# Design review: a minibinder against a DMP19 domain

Target sequence: MKPIPRNESETDEQFVYTLADRCFAYLERHGEDAGEKLTDEQHTLMAYVFLDSQVQEGGFLQLIATGYGDYIFANPLADSLRRWKIKPTPKILDQVKTLYQRYGAEIEELAGQGSGLEDIRRRYGIFEELDGEYYEASESDIQAVAEYIENEWPKFADLPE

Starting binder sequence: MRRDYVNDPFPHLLFYAFDPRRRRTREEIDRALDALVRVADARGADEVRREVEELRGLSIEEIEEVIPRKQAELLRLWREVLAR

The predicted pose of the binder on its target:
């Protein structure tokens, strides 16, 4: 078993985000075909870091208003996280997906017409409860993600040159 | 046919280019734009390519002001490309 190249001083968040950055940088260097060379776990890692960054910054409404809803909710991210035995975040994602299917097009249209995120939040306040649930779950869930990466390291370790 | 958004590099690269948790130099931004253009060119997505290239003429401050709207426009156009 190869040693895990994790810095002992890294938080779980730093470890997860730094590893995702290697995958993003690989895609940046190698163009469209690069995604075919990454594992399903590396793709899930990138999608999870994207989700966490967007929701921590502006909640699910920012993610949807920017246009990333299909990327998260049509992607098997929730199912993949369940396979990793992570439970709170996938359940929240299922609930947000239902709201996205109902209101997503309206939210994107308002954002495209120039409505600010604060105005959208006032109209679609139902998302605030799910943001709160995500914030409560995220610290322990990112620890579980870090543990999965360490336990399944060969699935994350290789980036082709 | 099911779309495989996990394997599609464009949303990942757009996020990576403009993630608010990452500060970028001008050179880093230009490299990210080059990568987005390469992906657009590989799919023949001329309108997406044009919209990405418009960002190259903007200062970092101007990009920060427009990027939420531009990301939404680019992702909408990209969904049309994937539907073809």
């Amino acid at each position: 078993m190869k040693p895990i190249p994790r810095n002992e001083s890294e938080t779980d968040e730093q470890f997860v985000y730094t590893l995702a950055d290697r995958c993003f940088a690989y895609l940046e260097r190698h163009g469209e075909d690069a995604g075919e060379k990454l594992t399903d776990e590396q793709h899930t890692l990138m999608a999870y870091v994207f989700l966490d960054s967007q929701v921590q910054e502006g909640g699910f409404l920012q993610l949807i208003a920017t246009g990333y809803g299909d990327y998260i909710f049509a992607n098997p991210l929730a199912d993949s996280l369940r396979r990793w035995k992570i439970k709170p975040t996938p359940k929240i994602l299922d609930q947000v997906k239902t709201l996205y299917q109902r209101y997503g097009a309206e939210i994107e249209e308002l954002a495209g017409q120039g409505s600010g995120l604060e105005d959208i939040r006032r109209r679609y306040g139902i998302f605030e409860e799910l943001d709160g649930e995500y914030y409560e779950a995220s610290e322990s869930d990112i620890q579980a993600v870090a543990e999965y990466i360490e336990n399944e390291w060969p699935k994350f370790a290789d980036l082709p040159e | 046919m099911r779309r495989d958004y996990v394997n599609d590099p464009f949303p990942h690269l757009l996020f990576y280019a403009f993630d608010p948790r990452r500060r970028r130099t001008r050179e880093e931004i230009d490299r990210a734009l080059d990568a987005l253009v390469r992906v657009a060119d590989a799919r023949g997505a001329d309108e997406v390519r044009r919209e990405v290239e418009e960002l190259r003429g903007l200062s970092i401050e101007e990009i920060e002001e427009v990027i939420p709207r531009k990301q939404a426009e680019l992702l909408r156009l990209w969904r049309e490309v994937l539907a073809r």

The target was a DNA mimic protein DMP19 C-terminal domain-containing protein from Neisseriaceae, and the binder had 84 residues. All structures and binding effects here came from computation, not measurement.

The site was mostly helical. Binder helix 2 lay against a hydrophobic patch formed by target Phe24, Leu27, Met46, Phe50 and Tyr71, and the following loop reached target Glu13, Asp21 and Glu57. Binder helix 1 sat by target His43, helix 3 by target Glu28, and helix 5 along target Thr66, Gly67 and Tyr68. Each design was made from the current lead, initially the starting binder.

## The hydrophobic patch and the periphery

In this binder, Leu13 to Glu was predicted to reduce binding sharply. Leu13, in helix 2, had rested against target Leu27 and Glu28. The glutamate lay among target Phe24, Leu27 and Tyr71, the binder shifted, and its Val6 lost contact with target His43. Placing a carboxylate among hydrophobic side chains was the likely cost, and the substitution was dropped.

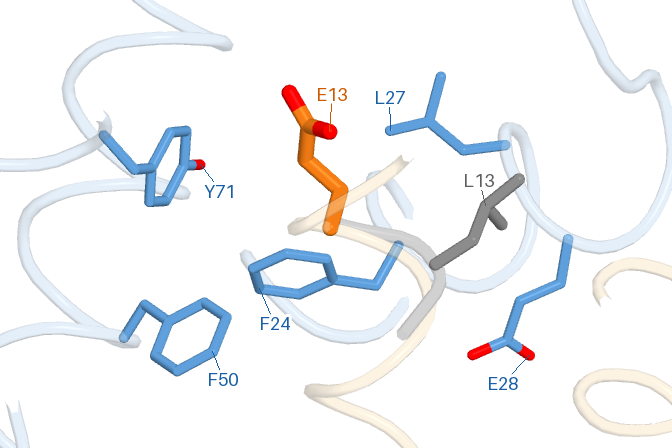
Binder Leu13 to Glu, with the old side chain in gray, the new one in orange, and target Phe24, Leu27, Glu28, Phe50 and Tyr71 in blue. Throughout, dashed lines are the polar contacts of just the one model drawn; the text follows the consensus of the predictions, so the two can differ.

Judged against the current lead, Arg69 to Gln conferred essentially no change in predicted binding. Neither side chain at this helix 5 position touched the target consistently. Elsewhere, binder Arg31 lost its salt bridge to target Glu28 without evident cost. The starting binder remained the lead.

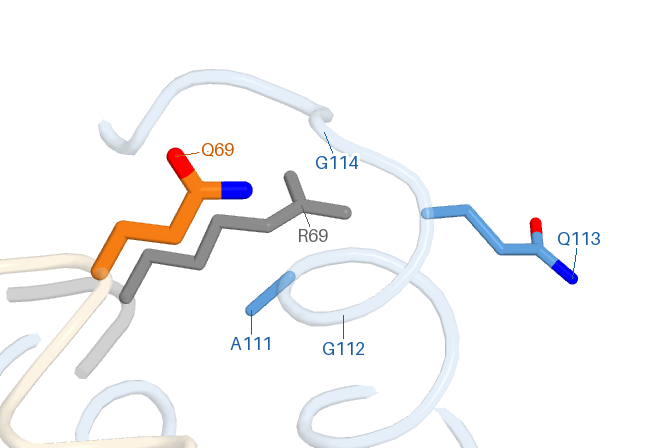
Binder Arg69 to Gln, with target Ala111, Gly112, Gln113 and Gly114.

Following Val6 to Met and Phe15 to His, the modelled complex was more stable. Met6, in helix 1, kept valine's contacts with target His43, Asn75 and Pro76. In helix 2, Phe15 had leaned on target Phe24, Phe50 and Ser53; histidine retained Phe50 and added a hydrogen bond to target Gln54. A ring with polar nitrogens plausibly suited this edge of the patch, although the design did not separate the two substitutions. Both were carried forward.

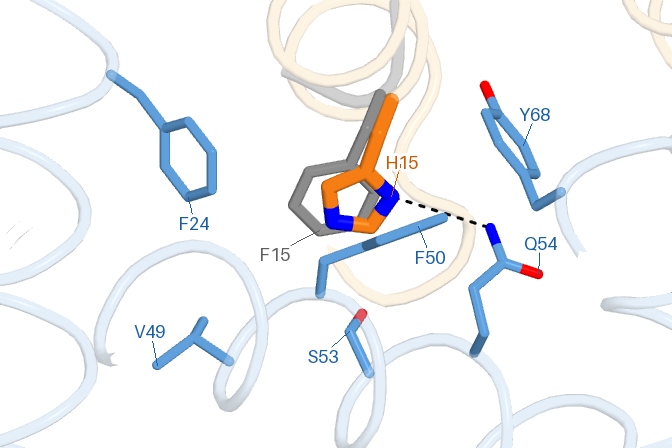
Binder Phe15 to His, with target Phe24, Phe50, Ser53, Gln54 and Tyr68.

## The acidic rim and helix 5

Predicted binding after Arg22 to Gly and Arg79 to Lys was much weaker. Glycine gave up the loop residue's salt bridge to target Asp21, though binder Arg24 picked up that partner. In helix 5, Lys79 kept the salt bridge to target Glu108 and added one to Asp70, but lost arginine's hydrogen bond to the target Gly67 backbone. A more flexible loop or the missing bond might have contributed. Neither substitution was kept.

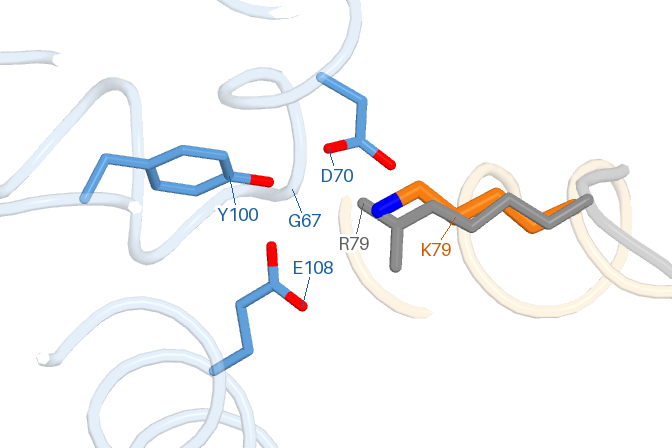
Binder Arg79 to Lys, with target Gly67, Asp70, Tyr100 and Glu108.

Arg22 to Leu with Arg79 to Gln greatly weakened computed binding. Neither new side chain held a lasting contact, so the arginines' links to target Asp21, Gly67 and Glu108 all disappeared. Removing both positive charges probably matched the acidic rim poorly, but the share of each was unresolved. The lead was unchanged.

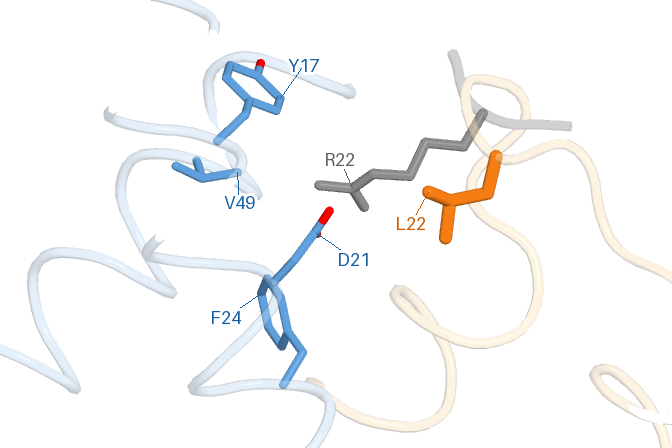
Binder Arg22 to Leu, with target Tyr17, Asp21, Phe24 and Val49.

In this binder, Arg38 to Asn with Leu75 to Val did not appreciably alter predicted binding. Asn38, in helix 3, lost arginine's hydrogen bond to the target Glu28 backbone. The smaller Val75, in helix 5, still met target Gly67 and Tyr68 but no longer reached Thr66. The lost contacts appeared dispensable, and the pair was not adopted.

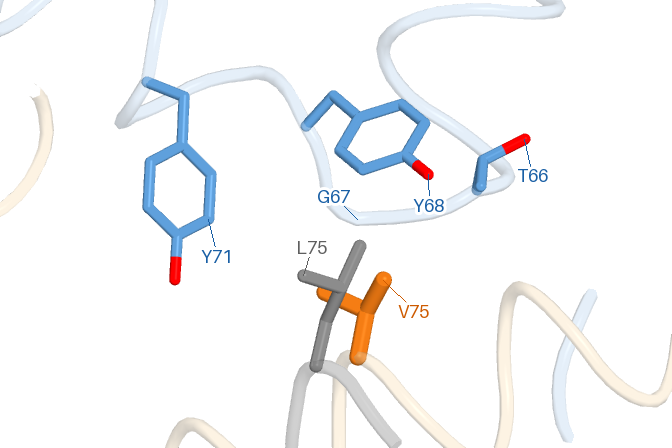
Binder Leu75 to Val, with target Thr66, Gly67, Tyr68 and Tyr71.

Against the current lead, Pro68 to Ile conferred greatly diminished binding in the prediction. Neither residue made a persistent target contact, so local contacts did not explain the result. The binder nevertheless shifted, and its Met6 came away from target His43 and Pro76. Proline's restricted backbone may have helped position helix 5, and it was retained.

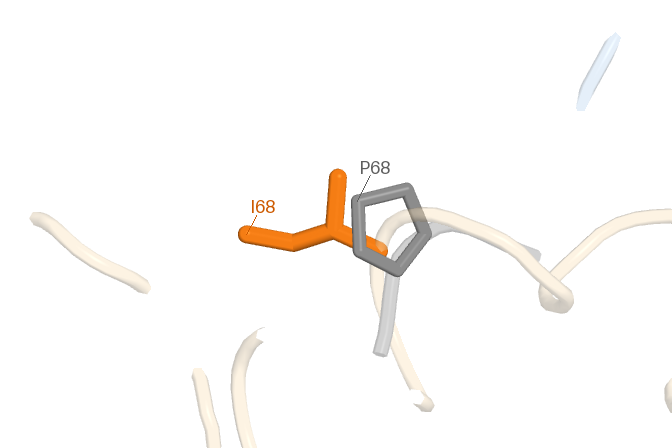
Binder Pro68 to Ile, with the old binder laid onto the new pose and no target residue near enough to draw.

## Helix 3 and the loop

Following Ala32 to Asn, the complex was predicted to be less stable. Ala32, in helix 3, had only grazed target Glu28, whereas asparagine hydrogen-bonded to it. However, binder His15 lost its bond to target Gln54, and binder Arg21 lost contact with target Asp52 and Gln56. Those distant losses may have outweighed the new bond, and alanine stayed.

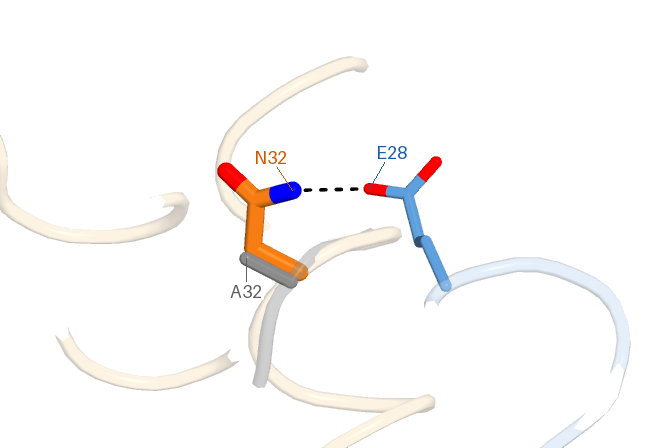
Binder Ala32 to Asn, with target Glu28.

Modelled binding after Pro20 to Val was weaker. Both residues sat against target Glu57, but the bond from binder His15 to target Gln54 again disappeared, as did the contact of binder Arg21 with target Gln56. The branched valine may have favored a different loop shape. It was not carried forward.

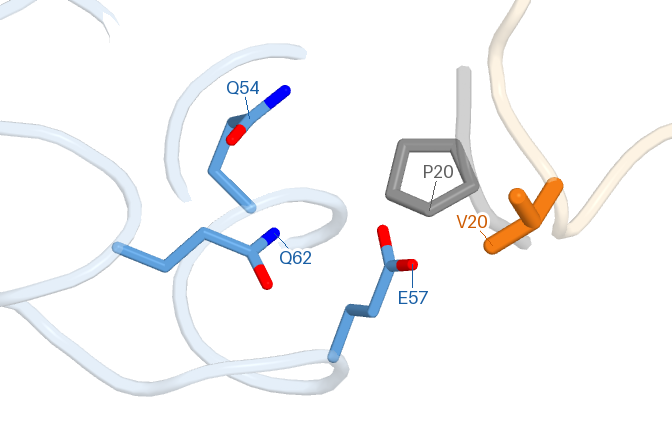
Binder Pro20 to Val, with target Gln54, Glu57 and Gln62.

## Helix 2 against the aromatic residues

His12 to Lys improved predicted binding. In the current lead, histidine had contacted target Phe24, Leu27 and Met46; lysine kept these and also reached Tyr71. Its long hydrocarbon stem could plausibly lie along the patch, with enough flexibility to accommodate the charged tip. Binder His15 also settled against target Gln54, and binder Arg79 gained a salt bridge to target Asp70. This design became the lead.

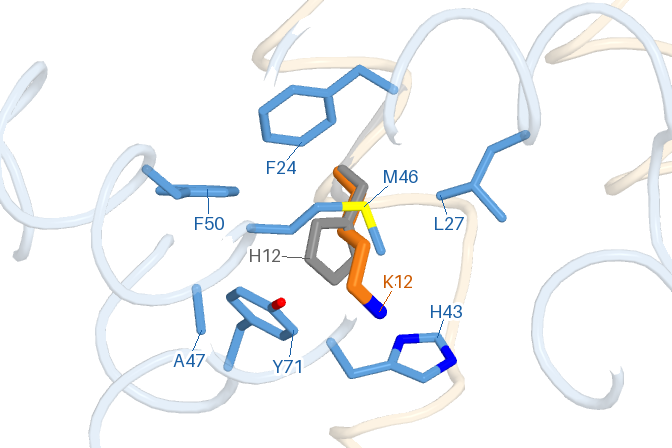
Binder His12 to Lys, with target Phe24, Leu27, His43, Met46, Phe50 and Tyr71.

In this binder, His15 to Val was computed to reduce binding severely. Valine touched target Phe50 and Tyr68, but the side-chain hydrogen bond to target Gln54 and the backbone hydrogen bond to Tyr68 were gone. This single substitution suggested that a small hydrophobic group could not replace histidine's reach and polarity. His15 was retained.

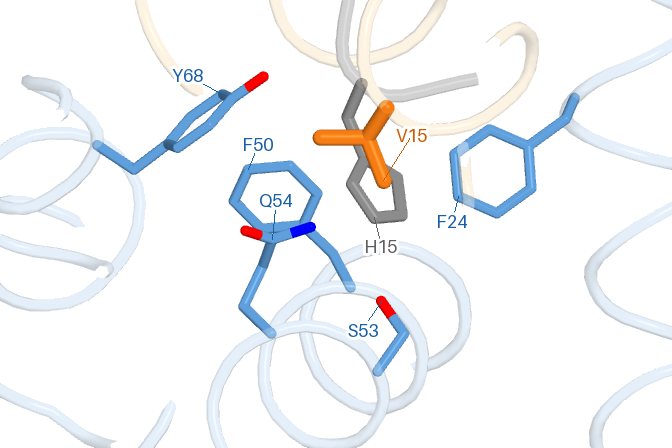
Binder His15 to Val, with target Phe24, Phe50, Ser53, Gln54 and Tyr68.

## The flanks of the patch

Relative to the current lead, Met6 to Ser with Arg79 to Lys conferred no clear change in expected binding. Ser6 preserved the backbone hydrogen bond to target His43 while losing methionine's packing against His43, Asn75 and Pro76. Lys79 maintained the salt bridges to target Asp70 and Glu108. Lysine was therefore tolerated in this setting, which cautioned against blaming it alone for the earlier loss alongside Gly22. The lead stood.

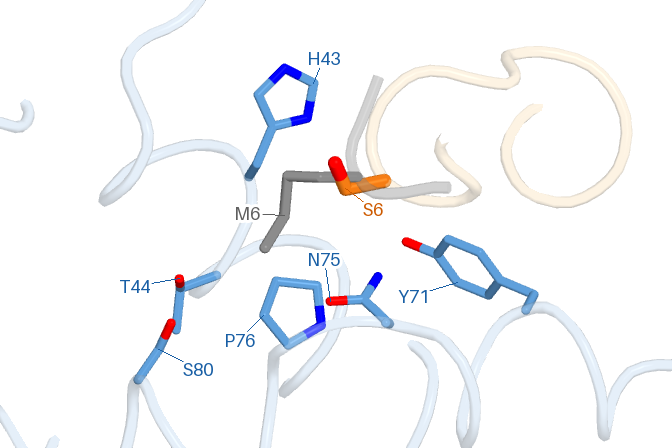
Binder Met6 to Ser, with target His43, Thr44, Tyr71, Asn75 and Pro76.

Following Pro20 to Ser and Arg22 to Tyr, the modelled complex was about equally stable. Ser20 only brushed target Glu57, and Tyr22 traded the salt bridge to target Asp21 for glancing contact with Phe24 and Val49. Binder Tyr16 formed a hydrogen bond to Asp21, possibly compensating. Neither original loop residue seemed indispensable, but both remained in the lead.

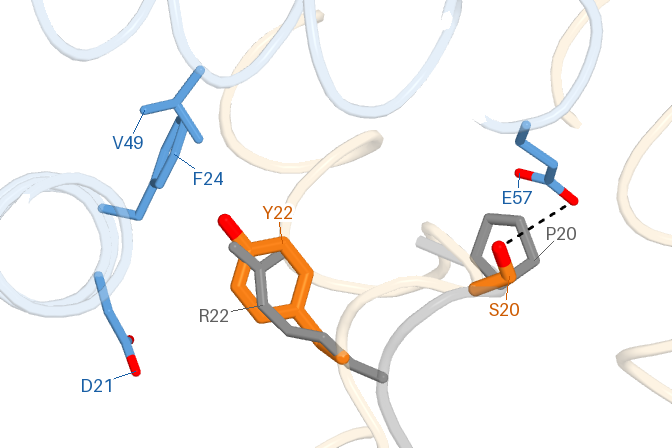
Binder Arg22 to Tyr and Pro20 to Ser, with target Asp21, Phe24, Val49 and Glu57.

## Around target Tyr68 and Glu28

Computed binding after Leu75 to His was about the same. Histidine kept leucine's contacts with target Gly67 and Tyr68 and exchanged Thr66 for Tyr71. As with valine, rearranging the packing here brought no evident advantage, and the substitution was set aside.

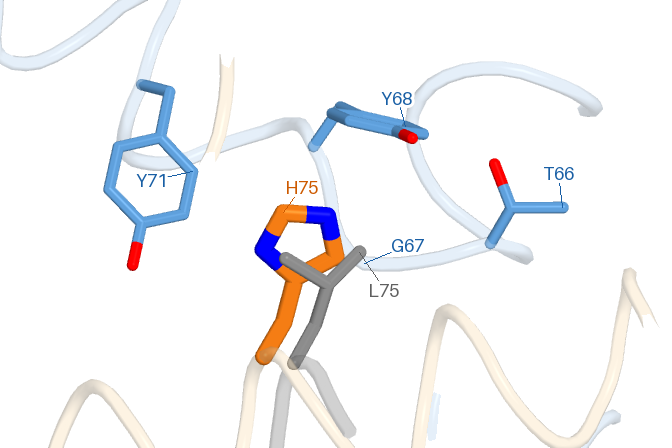
Binder Leu75 to His, with target Thr66, Gly67, Tyr68 and Tyr71.

Binder Glu28 to His with Ala32 to Arg had little or no effect on predicted binding. In helix 3, His28 skimmed the target's own Glu28, as its predecessor had, while Arg32 lay against that target residue and formed a salt bridge. Meanwhile, binder His15 lost its packing against target Gln54 and its backbone bond to target Tyr68, which may have offset the gain. Neither substitution was adopted.

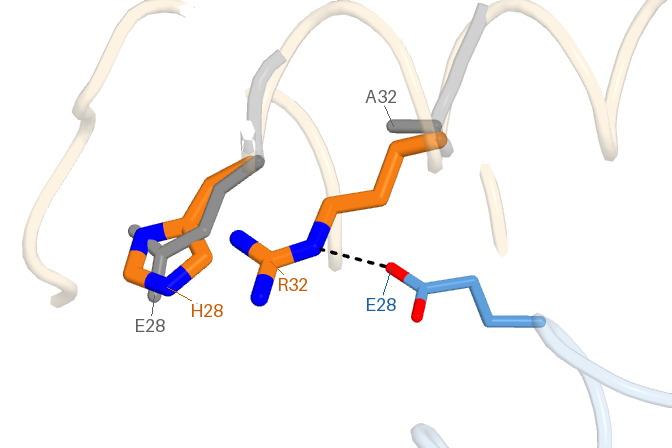
Binder Ala32 to Arg and Glu28 to His, with target Glu28.

In this binder, Pro11 to Trp with Arg31 to Gln left modelled binding essentially unaltered. Despite its size, tryptophan in helix 2 met the same target residues as proline, Tyr68 and Tyr71. Gln31, in helix 3, lost the salt bridge to target Glu28, again suggesting that this bridge contributed little. The lead did not change.

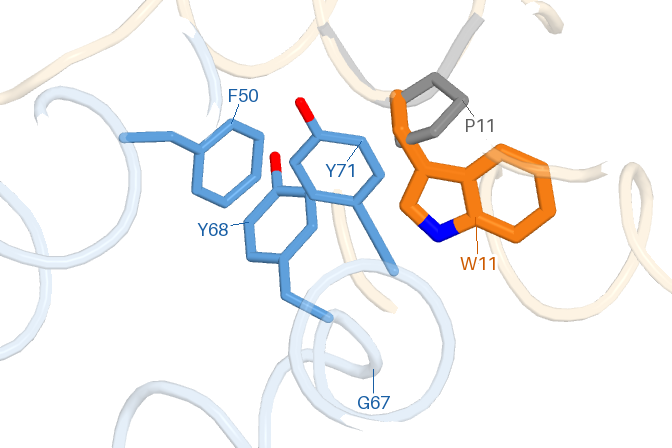
Binder Pro11 to Trp, with target Phe50, Gly67, Tyr68 and Tyr71.

Judged against the current lead, Leu75 to Asn conferred improved predicted binding. Asparagine stayed against target Gly67 and Tyr68 and replaced leucine's packing at Thr66 with a hydrogen bond to its backbone. Binder Ala72 also gained a backbone-to-backbone bond with Thr66, while binder Leu14 and Gln71 closed in on target Tyr68. The short amide apparently suited this stretch of backbone better than side chains that only packed there. Asn75 was carried forward.

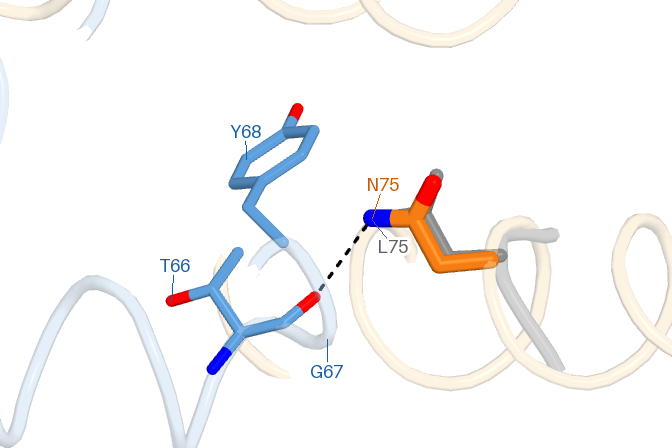
Binder Leu75 to Asn, with target Thr66, Gly67 and Tyr68.

Following Ala32 to Leu and Val52 to Ile, the complex was computed to be more stable. Leu32 made fuller contact with target Glu28 than alanine had, while position 52, in helix 4, had no consistent target contact before or after. Helix 1 also changed partners: binder Met6 gained backbone hydrogen bonds to target Tyr71 and Asn75, and binder Asn7 lost its bond to target His43. Packing at the interface, packing within the binder, or both could have been responsible. Both substitutions were kept.

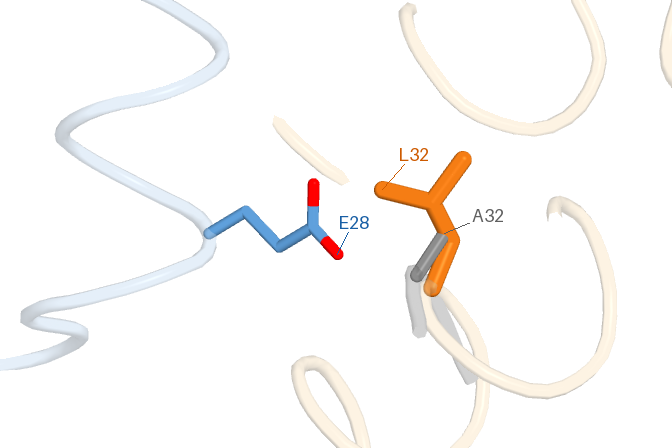
Binder Ala32 to Leu, with target Glu28.

## The whole interface

The best design combined Val6 to Met, His12 to Lys, Phe15 to His, Ala32 to Leu, Val52 to Ile and Leu75 to Asn. It was predicted to bind far better than the starting binder, and its interface was modelled with confidence.

Final binder sequence: MRRDYMNDPFPKLLHYAFDPRRRRTREEIDRLLDALVRVADARGADEVRREIEELRGLSIEEIEEVIPRKQAELNRLWREVLAR

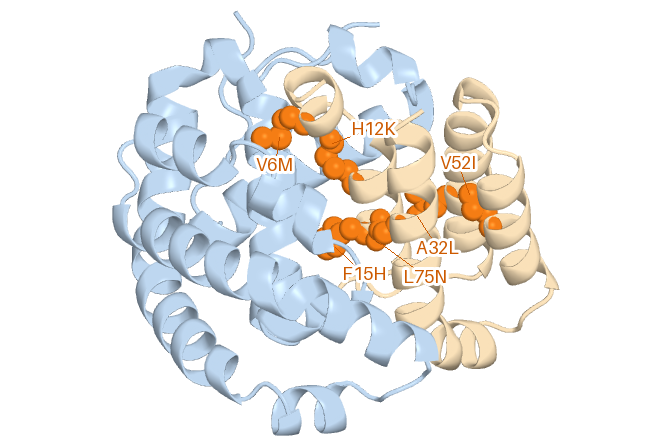
The whole final complex, with the target in pale blue, the binder in pale orange, and side chains that differ from the start as orange spheres.

The predictions favored a binder that covered the hydrophobic patch with helix 2 and made hydrogen bonds at its edges. The clearest preferences were for leucine's nonpolar side chain at binder position 13, lysine's long stem at 12, a histidine at 15 able to bond to target Gln54, and a short amide at 75 facing the target Thr66 backbone.

Other preferences rested on paired substitutions and were less certain. The predictions favored a positive side chain at binder position 79, near target Asp70 and Glu108, and possibly a hydrophobic one at 32. Positions 6, 11, 31 and 38 tolerated the replacements tried, and a salt bridge to target Glu28 appeared to add little.

The predictions disfavored glutamate at binder position 13, valine at 15 or 20, asparagine at 32, and the tested replacements of Arg22 and Arg79 together. They also favored keeping binder Pro68 over isoleucine, even though it made no lasting contact with the target.